The target was a DUF6869 domain-containing protein from Alphaproteobacteria: MVYHDYYRTYGKAKEAFLDIHADDIETFQFTYDDPDLGLALVTLCASMYDEPDFLFLVSAGPLEDILRKPDQNILARVVAEARKSARFRWMLTGIFLHAISDVTRPVIVLAIGTMTDADPLPPR

The starting design was a 68-residue minibinder: MIKFEFTSDLSEEEKERLGRIVSELAEKSKIIKLLVKMHNEAKDPERKERIENLLINQIQKKYPEYLQ

This is the structural model for those sequences.
């Protein structure tokens, strides 16, 4: 019963999302060889949009992809951004941590701190 | 078509030239198109400036022939 209600509600939100942000999410695929640009776009999205479903998709897709094998510069920027942006910390909770390397995972867990995916999207 | 306008502290000539380049490249590049969309939606000068810097960097990196 609850599952069916969730599925119907999620389907409507996804449909509205496709009308507004579908191309935005797909465009991140063109940053696969430029993680500095990808991360800049992620942080811009976090600062400009108030839609938790969109920001979760940006986290679980592009941000997670950036963090699979980040170089030292990318990882340092992620840590620094997490220190100054509660929204970015919230987005980090959307990453599937088992997809991230054993070396990177502890750094991300520490950067998240006490925040969980059950927390509401923080204000800008 | 849609005319992109830089807000950065550049000469009017440079803003007009770079704006034409961005407007043209938005038809060819999904990244530039996204950056233009985000620039239109940004509510403050600081975010607009960040996006303008990303646009210039993207043009320099992927479309340097347009800057000659």
């Amino acid at each position: 019963m609850v599952y069916h209600d969730y599925y119907r509600t999620y389907g409507k939100a996804k449909e509205a999302f496709l009308d507004i942000h579908a191309d935005d999410i797909e465009t991140f695929q063109f940053t696969y060889d430029d993680p500095d640009l990808g991360l800049a776009l992620v942080t811009l999205c976090a600062s400009m949009y108030d839609e938790p479903d969109f920001l979760f998709l940006v986290s679980a897709g592009p941000l997670e992809d950036i963090l699979r094998k980040p170089d030292q510069n990318i990882l340092a920027r992620v840590v620094a951004e997490a220190r100054k942006s509660a929204r970015f910390r919230w987005m980090l909770t959307g990453i599937f941590l088992h997809a991230i390397s054993d070396v990177t995972r502890p750094v991300i867990v520490l950067a998240i701190g006490t925040m969980t995916d059950a927390d509401p999207l923080p204000p800008r | 078509m849609i005319k992109f306008e830089f807000t950065s502290d550049l000469s009017e000539e440079e803003k007009e030239r770079l704006g034409r380049i961005v407007s043209e490249l938005a038809e060819k590049s999904k990244i530039i198109k996204l950056l233009v969309k985000m620039h239109n939606e940004a509510k403050d000068p600081e975010r607009k400036e960040r996006i303008e810097n990303l646009l210039i960097n993207q043009i320099q990196k992927k479309y340097p022939e347009y800057l000659q």

The site was mostly helical. On the target, Phe30, Leu37, Ala40, Leu41, Leu44, Cys45 and Met48 formed a largely nonpolar surface, accompanied by polar residues including Asp24, Thr27, Asp34, Thr43, Ser47 and Tyr49. The binder met it with its second and third helices. All structures and outcomes described here were computed, and none was measured. Each candidate was made from the current lead, initially the starting design, and compared with it.

The first candidate had histidine in place of Leu35, a second-helix residue that only grazed the target's Leu41. Predicted affinity fell sharply, and the binder could not be placed with confidence. So slight a contact did not explain the loss, though the leucine may have supported the binder's own fold.

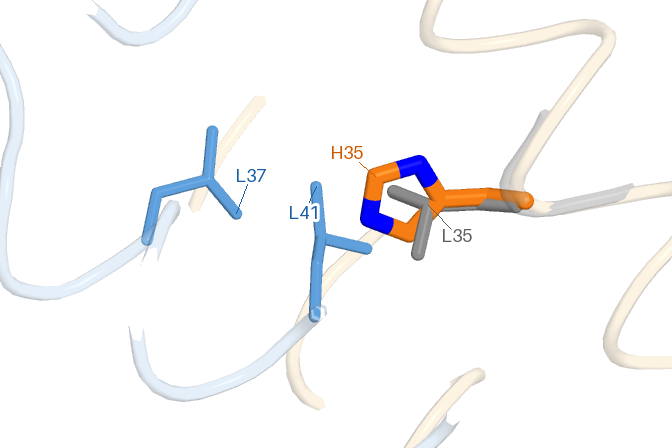
Histidine in place of Leu35, overlaid on the earlier pose near target Leu37 and Leu41, with the old side chain gray, the new one orange and target residues blue. Throughout, dashed lines are the polar contacts of just the one model drawn; the text follows the consensus of the predictions, so the two can differ.

Alanine was tried in place of Ile31, which lay in the second helix against the target's Thr27 and Phe30. The change was predicted to be highly damaging, and no reliable pose emerged. A lone methyl group probably could not cover the surface that the branched isoleucine had buried.

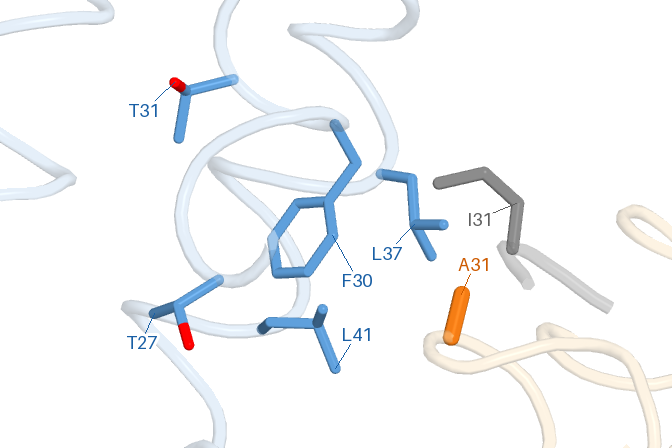
Alanine in place of Ile31, with target Thr27, Phe30, Thr31, Leu37 and Leu41.

Another candidate put threonine in place of Ile31, opposite the same target residues. It was far inferior by the score, with an uncertain pose. Threonine retained the branching but was smaller and more polar, which suggested that branching alone was not enough beside the target's phenylalanine ring.

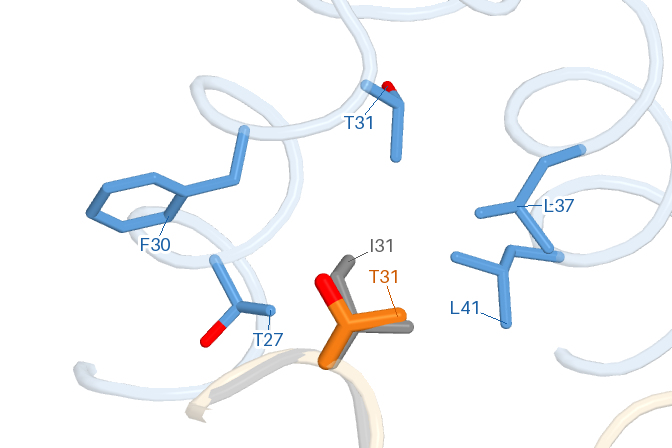
Threonine in place of Ile31, overlaid on the earlier pose near target Thr27, Phe30, Thr31, Leu37 and Leu41.

In the third helix, valine was introduced in place of Lys62, which made marginal contact with the target's Asp33. This was expected to hurt considerably, and the complex was not confidently modelled. The contacts offered little explanation, although valine removed a positive charge near an acidic loop and is less suited to helices.

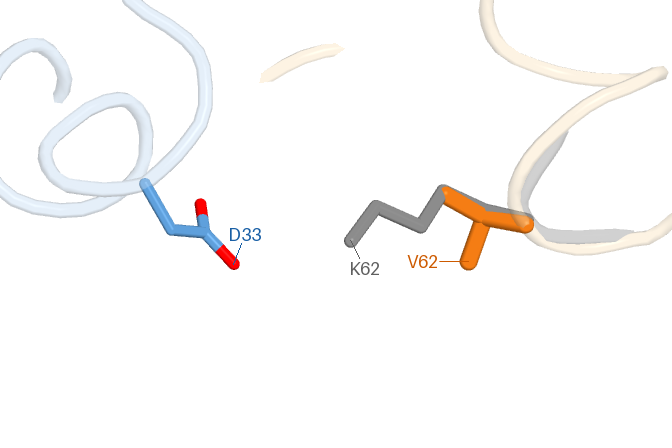
Valine in place of Lys62, overlaid on the earlier pose near target Asp33.

The next change was arginine in place of Leu34, a second-helix residue packed against the target's Asp24, Thr27 and Leu41. It was predicted to diminish binding greatly, leaving no dependable pose. Despite the nearby aspartate, the position apparently needed compact nonpolar packing more than a long, charged side chain.

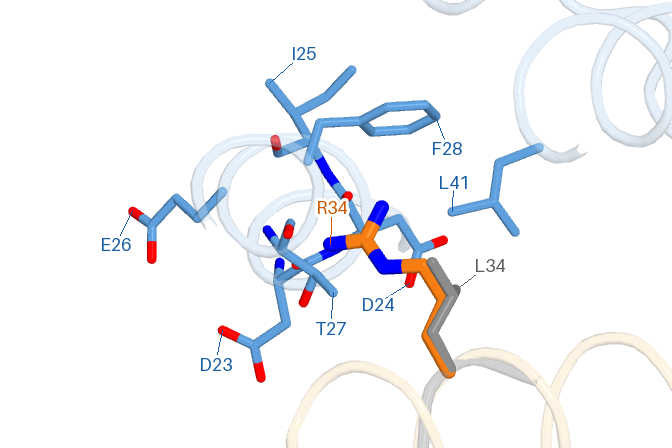
Arginine in place of Leu34, overlaid on the earlier pose near target residues Asp23 through Phe28 and Leu41.

Arginine was also tested in place of Ile51, which reached from the third helix to the target's Leu44. Predicted affinity dropped steeply and the binder's placement became uncertain. A charge pressed against leucine would likely have shed water without gaining a polar partner.

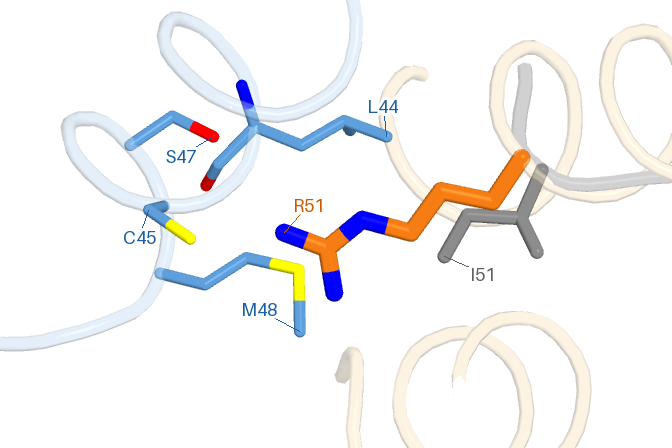
Arginine in place of Ile51, overlaid on the earlier pose near target Leu44, Cys45, Ser47 and Met48.

One candidate combined glutamine in place of Lys30, arginine in place of Lys37 and leucine in place of Ala42. Lys30 had rested on the target's Phe30, Lys37 had formed a salt bridge with its Asp24, and Ala42, in a loop, had brushed its Met48. The combination was predicted to be very damaging and gave no trustworthy pose. The loss could not be assigned to any one change.

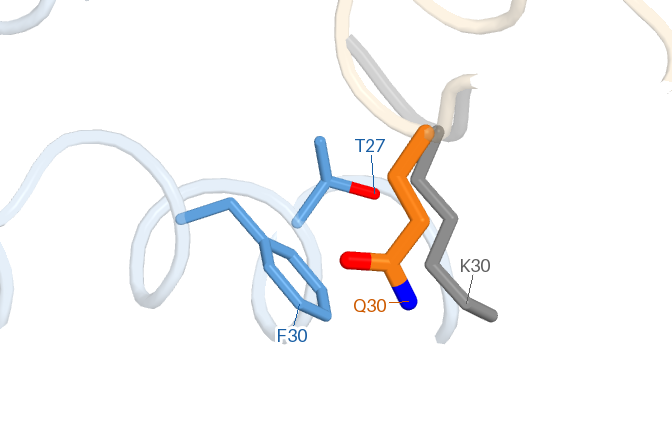
Glutamine in place of Lys30, overlaid on the earlier pose near target Thr27 and Phe30.

Tyrosine in place of Leu34 set an aromatic ring where the leucine had met the target's Asp24, Thr27 and Leu41. This candidate scored as markedly inferior, without a settled pose. Like arginine, tyrosine was larger than leucine and polar at its tip, and it may have fitted the space poorly.

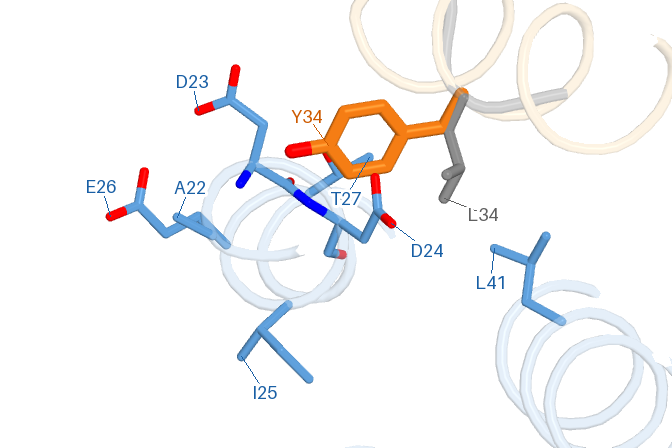
Tyrosine in place of Leu34, overlaid on the earlier pose near target residues Ala22 through Thr27 and Leu41.

Glycine in place of Ile31 removed the side chain that had lain on the target's Thr27 and Phe30. A large fall in affinity was predicted, and the pose was unreliable. As with alanine and threonine, lost nonpolar packing was the likely cause, and glycine may also have loosened the helix.

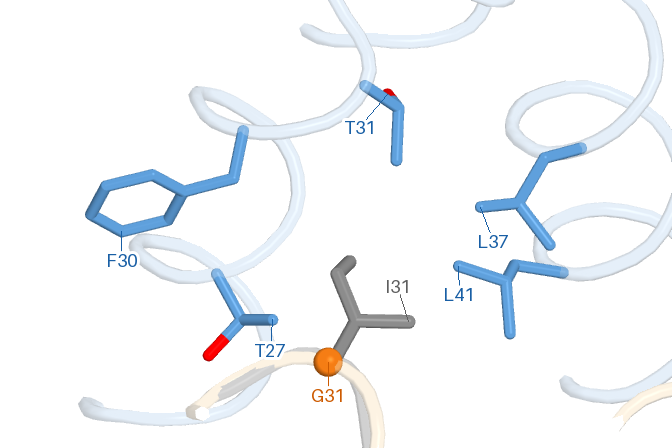
Glycine in place of Ile31, overlaid on the earlier pose near target Thr27, Phe30, Thr31, Leu37 and Leu41.

Asparagine in place of Glu41, isoleucine in place of Ala42 and glutamate in place of Gln58 were tested together. Glu41 had hydrogen-bonded to the target's Tyr49, while Ala42 and Gln58 had lightly touched its Met48 and Leu37, respectively. The set was expected to hurt badly, and no convincing complex was obtained. The shorter asparagine may have fallen short of the tyrosine, but its effect was not isolated.

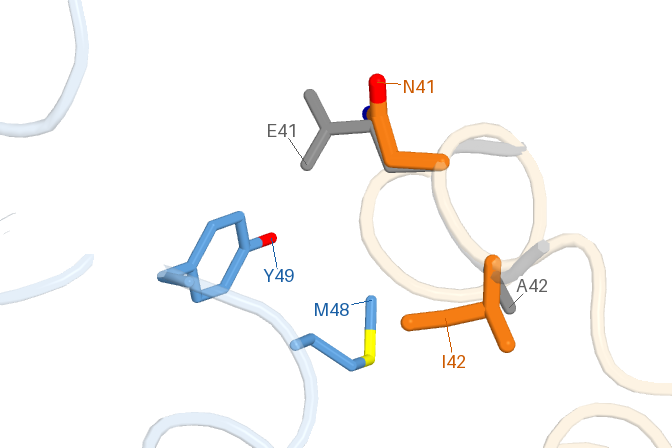
Asparagine in place of Glu41 and isoleucine in place of Ala42, overlaid on the earlier pose near target Met48 and Tyr49.

A further candidate carried glutamate in place of Leu34, methionine in place of Ala42 and leucine in place of Arg50. On the target, Leu34 had contacted Asp24, Thr27 and Leu41, Ala42 had skimmed Met48, and Arg50 had hydrogen-bonded to Thr43 while lying on Leu44. Modelled binding was greatly diminished, and the pose was in doubt. Lost leucine packing, repulsion from the target's Asp24 and removal of the arginine's hydrogen bond were all plausible contributors.

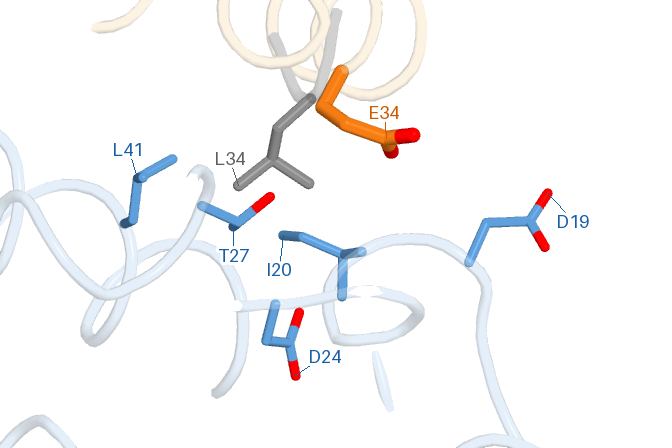
Glutamate in place of Leu34, with target Asp19, Ile20, Asp24, Thr27 and Leu41.

The second helix then received tryptophan in place of Ile31, serine in place of Met38 and aspartate in place of Glu41. The original residues had engaged the target's Thr27 and Phe30, its Leu44, Cys45 and Met48, and its Tyr49, respectively. By the score this candidate was much inferior, and it lacked a credible pose. Tryptophan may have crowded its site while serine and aspartate fell short of theirs, but these effects could not be separated.

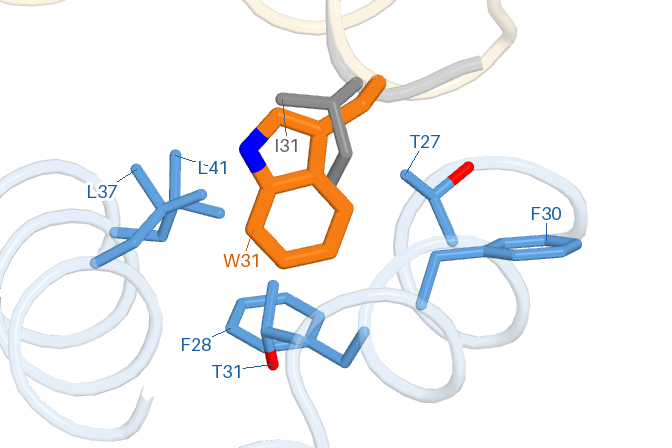
Tryptophan in place of Ile31, overlaid on the earlier pose near target Thr27, Phe28, Phe30, Thr31, Leu37 and Leu41.

Phenylalanine was tried in place of Gln58, a third-helix residue just within reach of the target's Leu37. The change was predicted to be severely damaging, with no firm placement of the binder. The contacts did not account for this, and a nearby leucine was evidently no assurance that added nonpolar bulk would help.

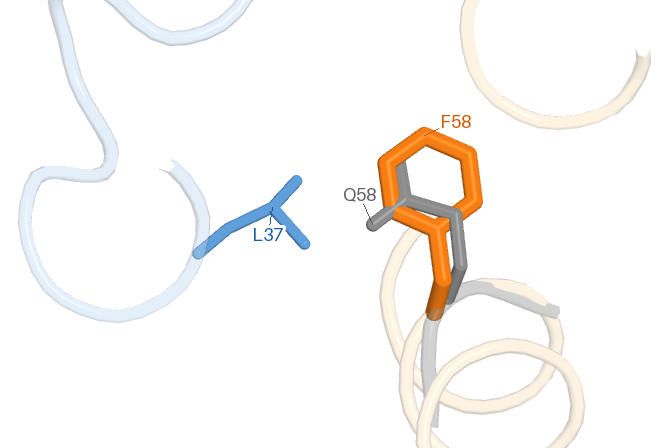
Phenylalanine in place of Gln58, overlaid on the earlier pose near target Leu37.

Asparagine in place of Ala42 altered only the loop residue that had brushed the target's Met48. Predicted affinity fell a long way, and the pose was again uncertain. Every replacement tried here was larger than alanine, so limited room was a reasonable inference, although only asparagine was tested alone.

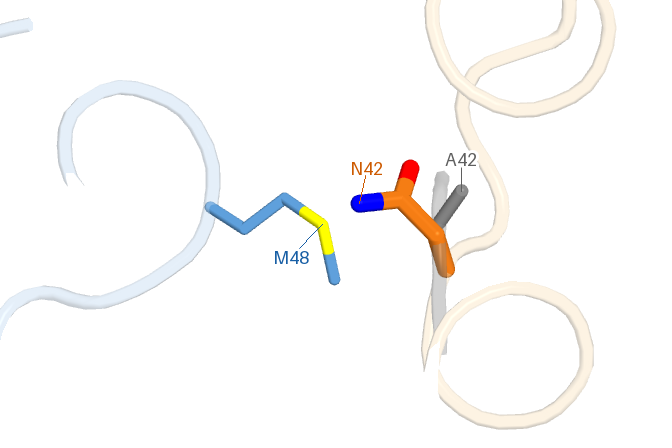
Asparagine in place of Ala42, with target Met48.

Tyrosine in place of Lys37 exchanged the second-helix residue that had formed a salt bridge with the target's Asp24. The change was predicted to be advantageous, and this candidate became the current lead. Tyr37 packed against the target's Lys12, Ala13 and Ala16, a different patch, indicating that the binder had moved. The small alanines and the lysine's hydrocarbon stem may have offered the ring a flat surface, though the gain could have come from the new pose as a whole.

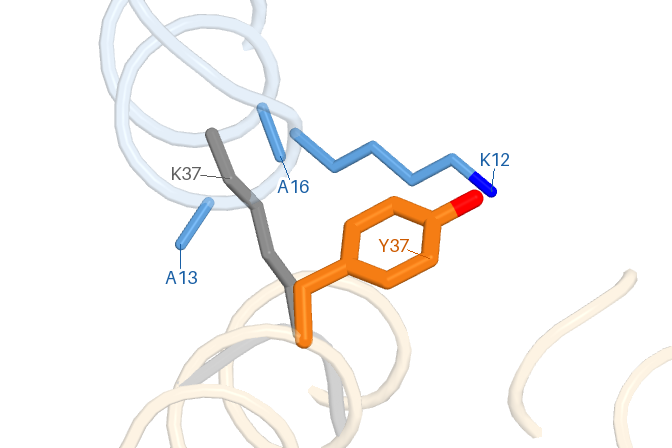
Tyrosine in place of Lys37, with the old binder overlaid on the new pose near target Lys12, Ala13 and Ala16.

Proline was introduced in place of Arg47, which lay early in the third helix and, in the current lead, packed on the target's Met48. This was predicted to boost binding, and the change was carried forward with Tyr37. Pro47 contacted the same methionine, so no new partner explained the gain. Its nonpolar ring may have suited that neighbor, and proline can stabilize the first turn of a helix.

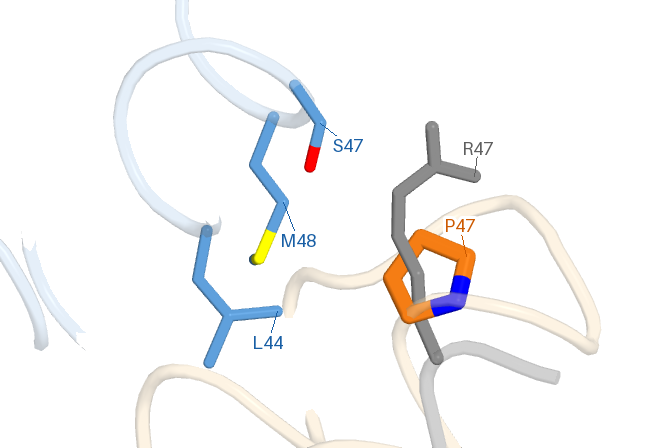
Proline in place of Arg47, with target Leu44, Ser47 and Met48.

The following candidate had phenylalanine in place of Ile2, proline in place of Lys30 and lysine in place of Tyr37. Ile2, in a loop, had made no persistent target contact. Lys30 had packed on the target's Asp19, Ile20 and Glu26 and formed salt bridges with its Asp19 and Asp23, while Tyr37 had lain on its Lys12, Ala13 and Ala16. Predicted affinity rose, and this candidate became the current lead.

The pose shifted. Phe2 had no lasting target contact either, Pro30 packed on the target's Phe30, and Lys37 regained the salt bridge to Asp24 while hydrogen-bonding to the backbone of the target's Ile20. The binder's Leu34 left the target's Ala13, Ala16 and Phe17 for Asp24 and Thr27, and its Glu41 gained a hydrogen bond to the target's His21. No single change could be credited, but the preferred residue at position 37 appeared to depend on the pose.

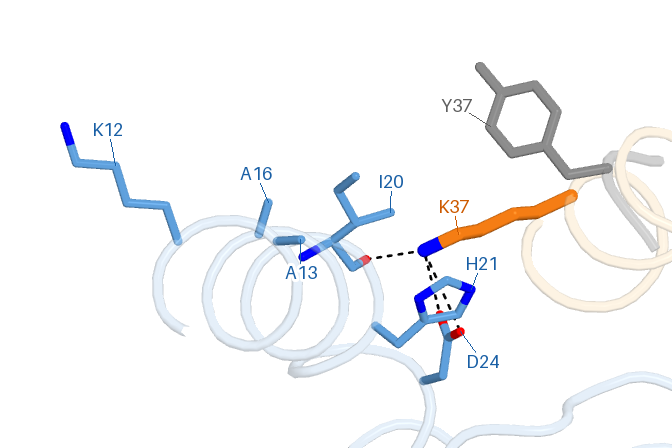
Lysine in place of Tyr37, with target Lys12, Ala13, Ala16, Ile20, His21 and Asp24.

Tyrosine in place of Leu35, aspartate in place of Glu41 and arginine in place of Gln58 were then combined. Leu35 had grazed the target's Leu41, Glu41 had hydrogen-bonded to its His21 and Tyr49, and Gln58 had lightly contacted its Asp34 and Leu37. The combination was expected to hurt substantially, and the pose could not be established, so the current lead was retained. Aspartate may have been too short for the hydrogen bonds, but single changes at positions 35 and 58 had also been damaging, and the cause remained open.

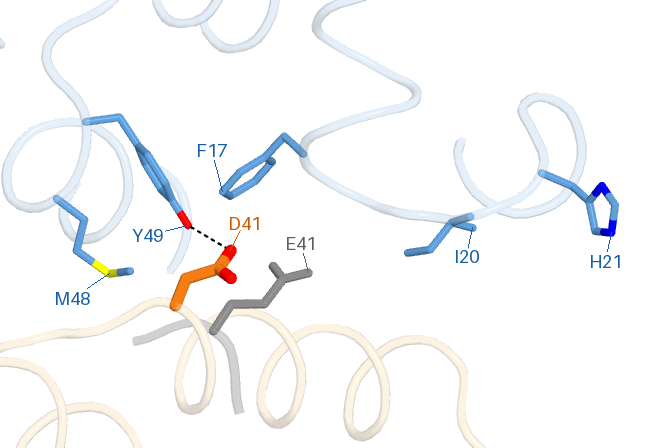
Aspartate in place of Glu41, with target Phe17, Ile20, His21, Met48 and Tyr49.

The best design overall carried Phe2, Pro30 and Pro47, with position 37 restored to lysine. It was far superior to the start by the score, and its interface was predicted with confidence.

Its sequence was: MFKFEFTSDLSEEEKERLGRIVSELAEKSPIIKLLVKMHNEAKDPEPKERIENLLINQIQKKYPEYLQ

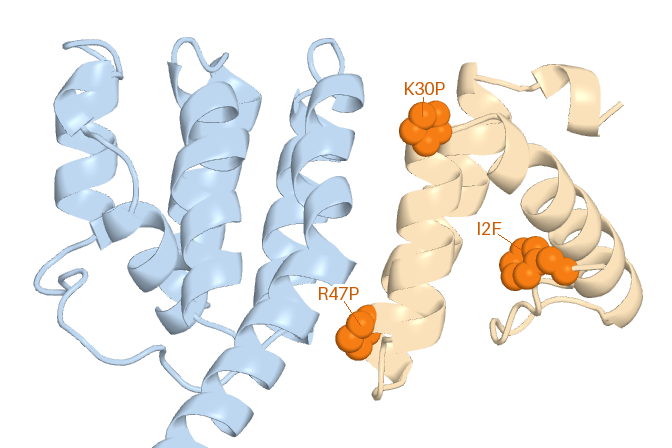
The final complex, with the target pale blue, the binder pale orange and side chains that differ from the start as orange spheres.

The predictions favored a closely fitted nonpolar center. The binder's Ile31 packed on the target's Phe30 and Leu37, Leu34 on its Asp24 and Thr27, and Ile51 on its Leu44. Single changes at these positions pointed to medium-sized aliphatic side chains. Met38 covered the target's Leu44, Cys45 and Met48, and Leu54 met its Ala40, although neither was tested alone. Compact residues completed the surface, with Pro47 and Ala42 against the target's Met48 and Pro30 against its Phe30. Of the prolines, only Pro47 had a separately demonstrated predicted benefit.

Around this center, the favored design used long polar side chains: Lys37 for the target's Asp24 and Ile20 backbone, Glu41 for its His21 and Tyr49, Arg50 for its Thr43 and Lys61 for its Asp34. The binder's Asp44 also formed a salt bridge with the target's Arg124. Tyrosine at position 37 was an alternative associated with a different pose.

The predictions disfavored small or polar residues at binder position 31, charge or aromatic bulk at 34, arginine at 51 and enlargement of Ala42. Shortening Glu41 also fared poorly, though only alongside other changes. Leu35, Gln58 and Lys62 were best left in place, since even these lightly contacting positions were predicted to be sensitive to the replacements tried.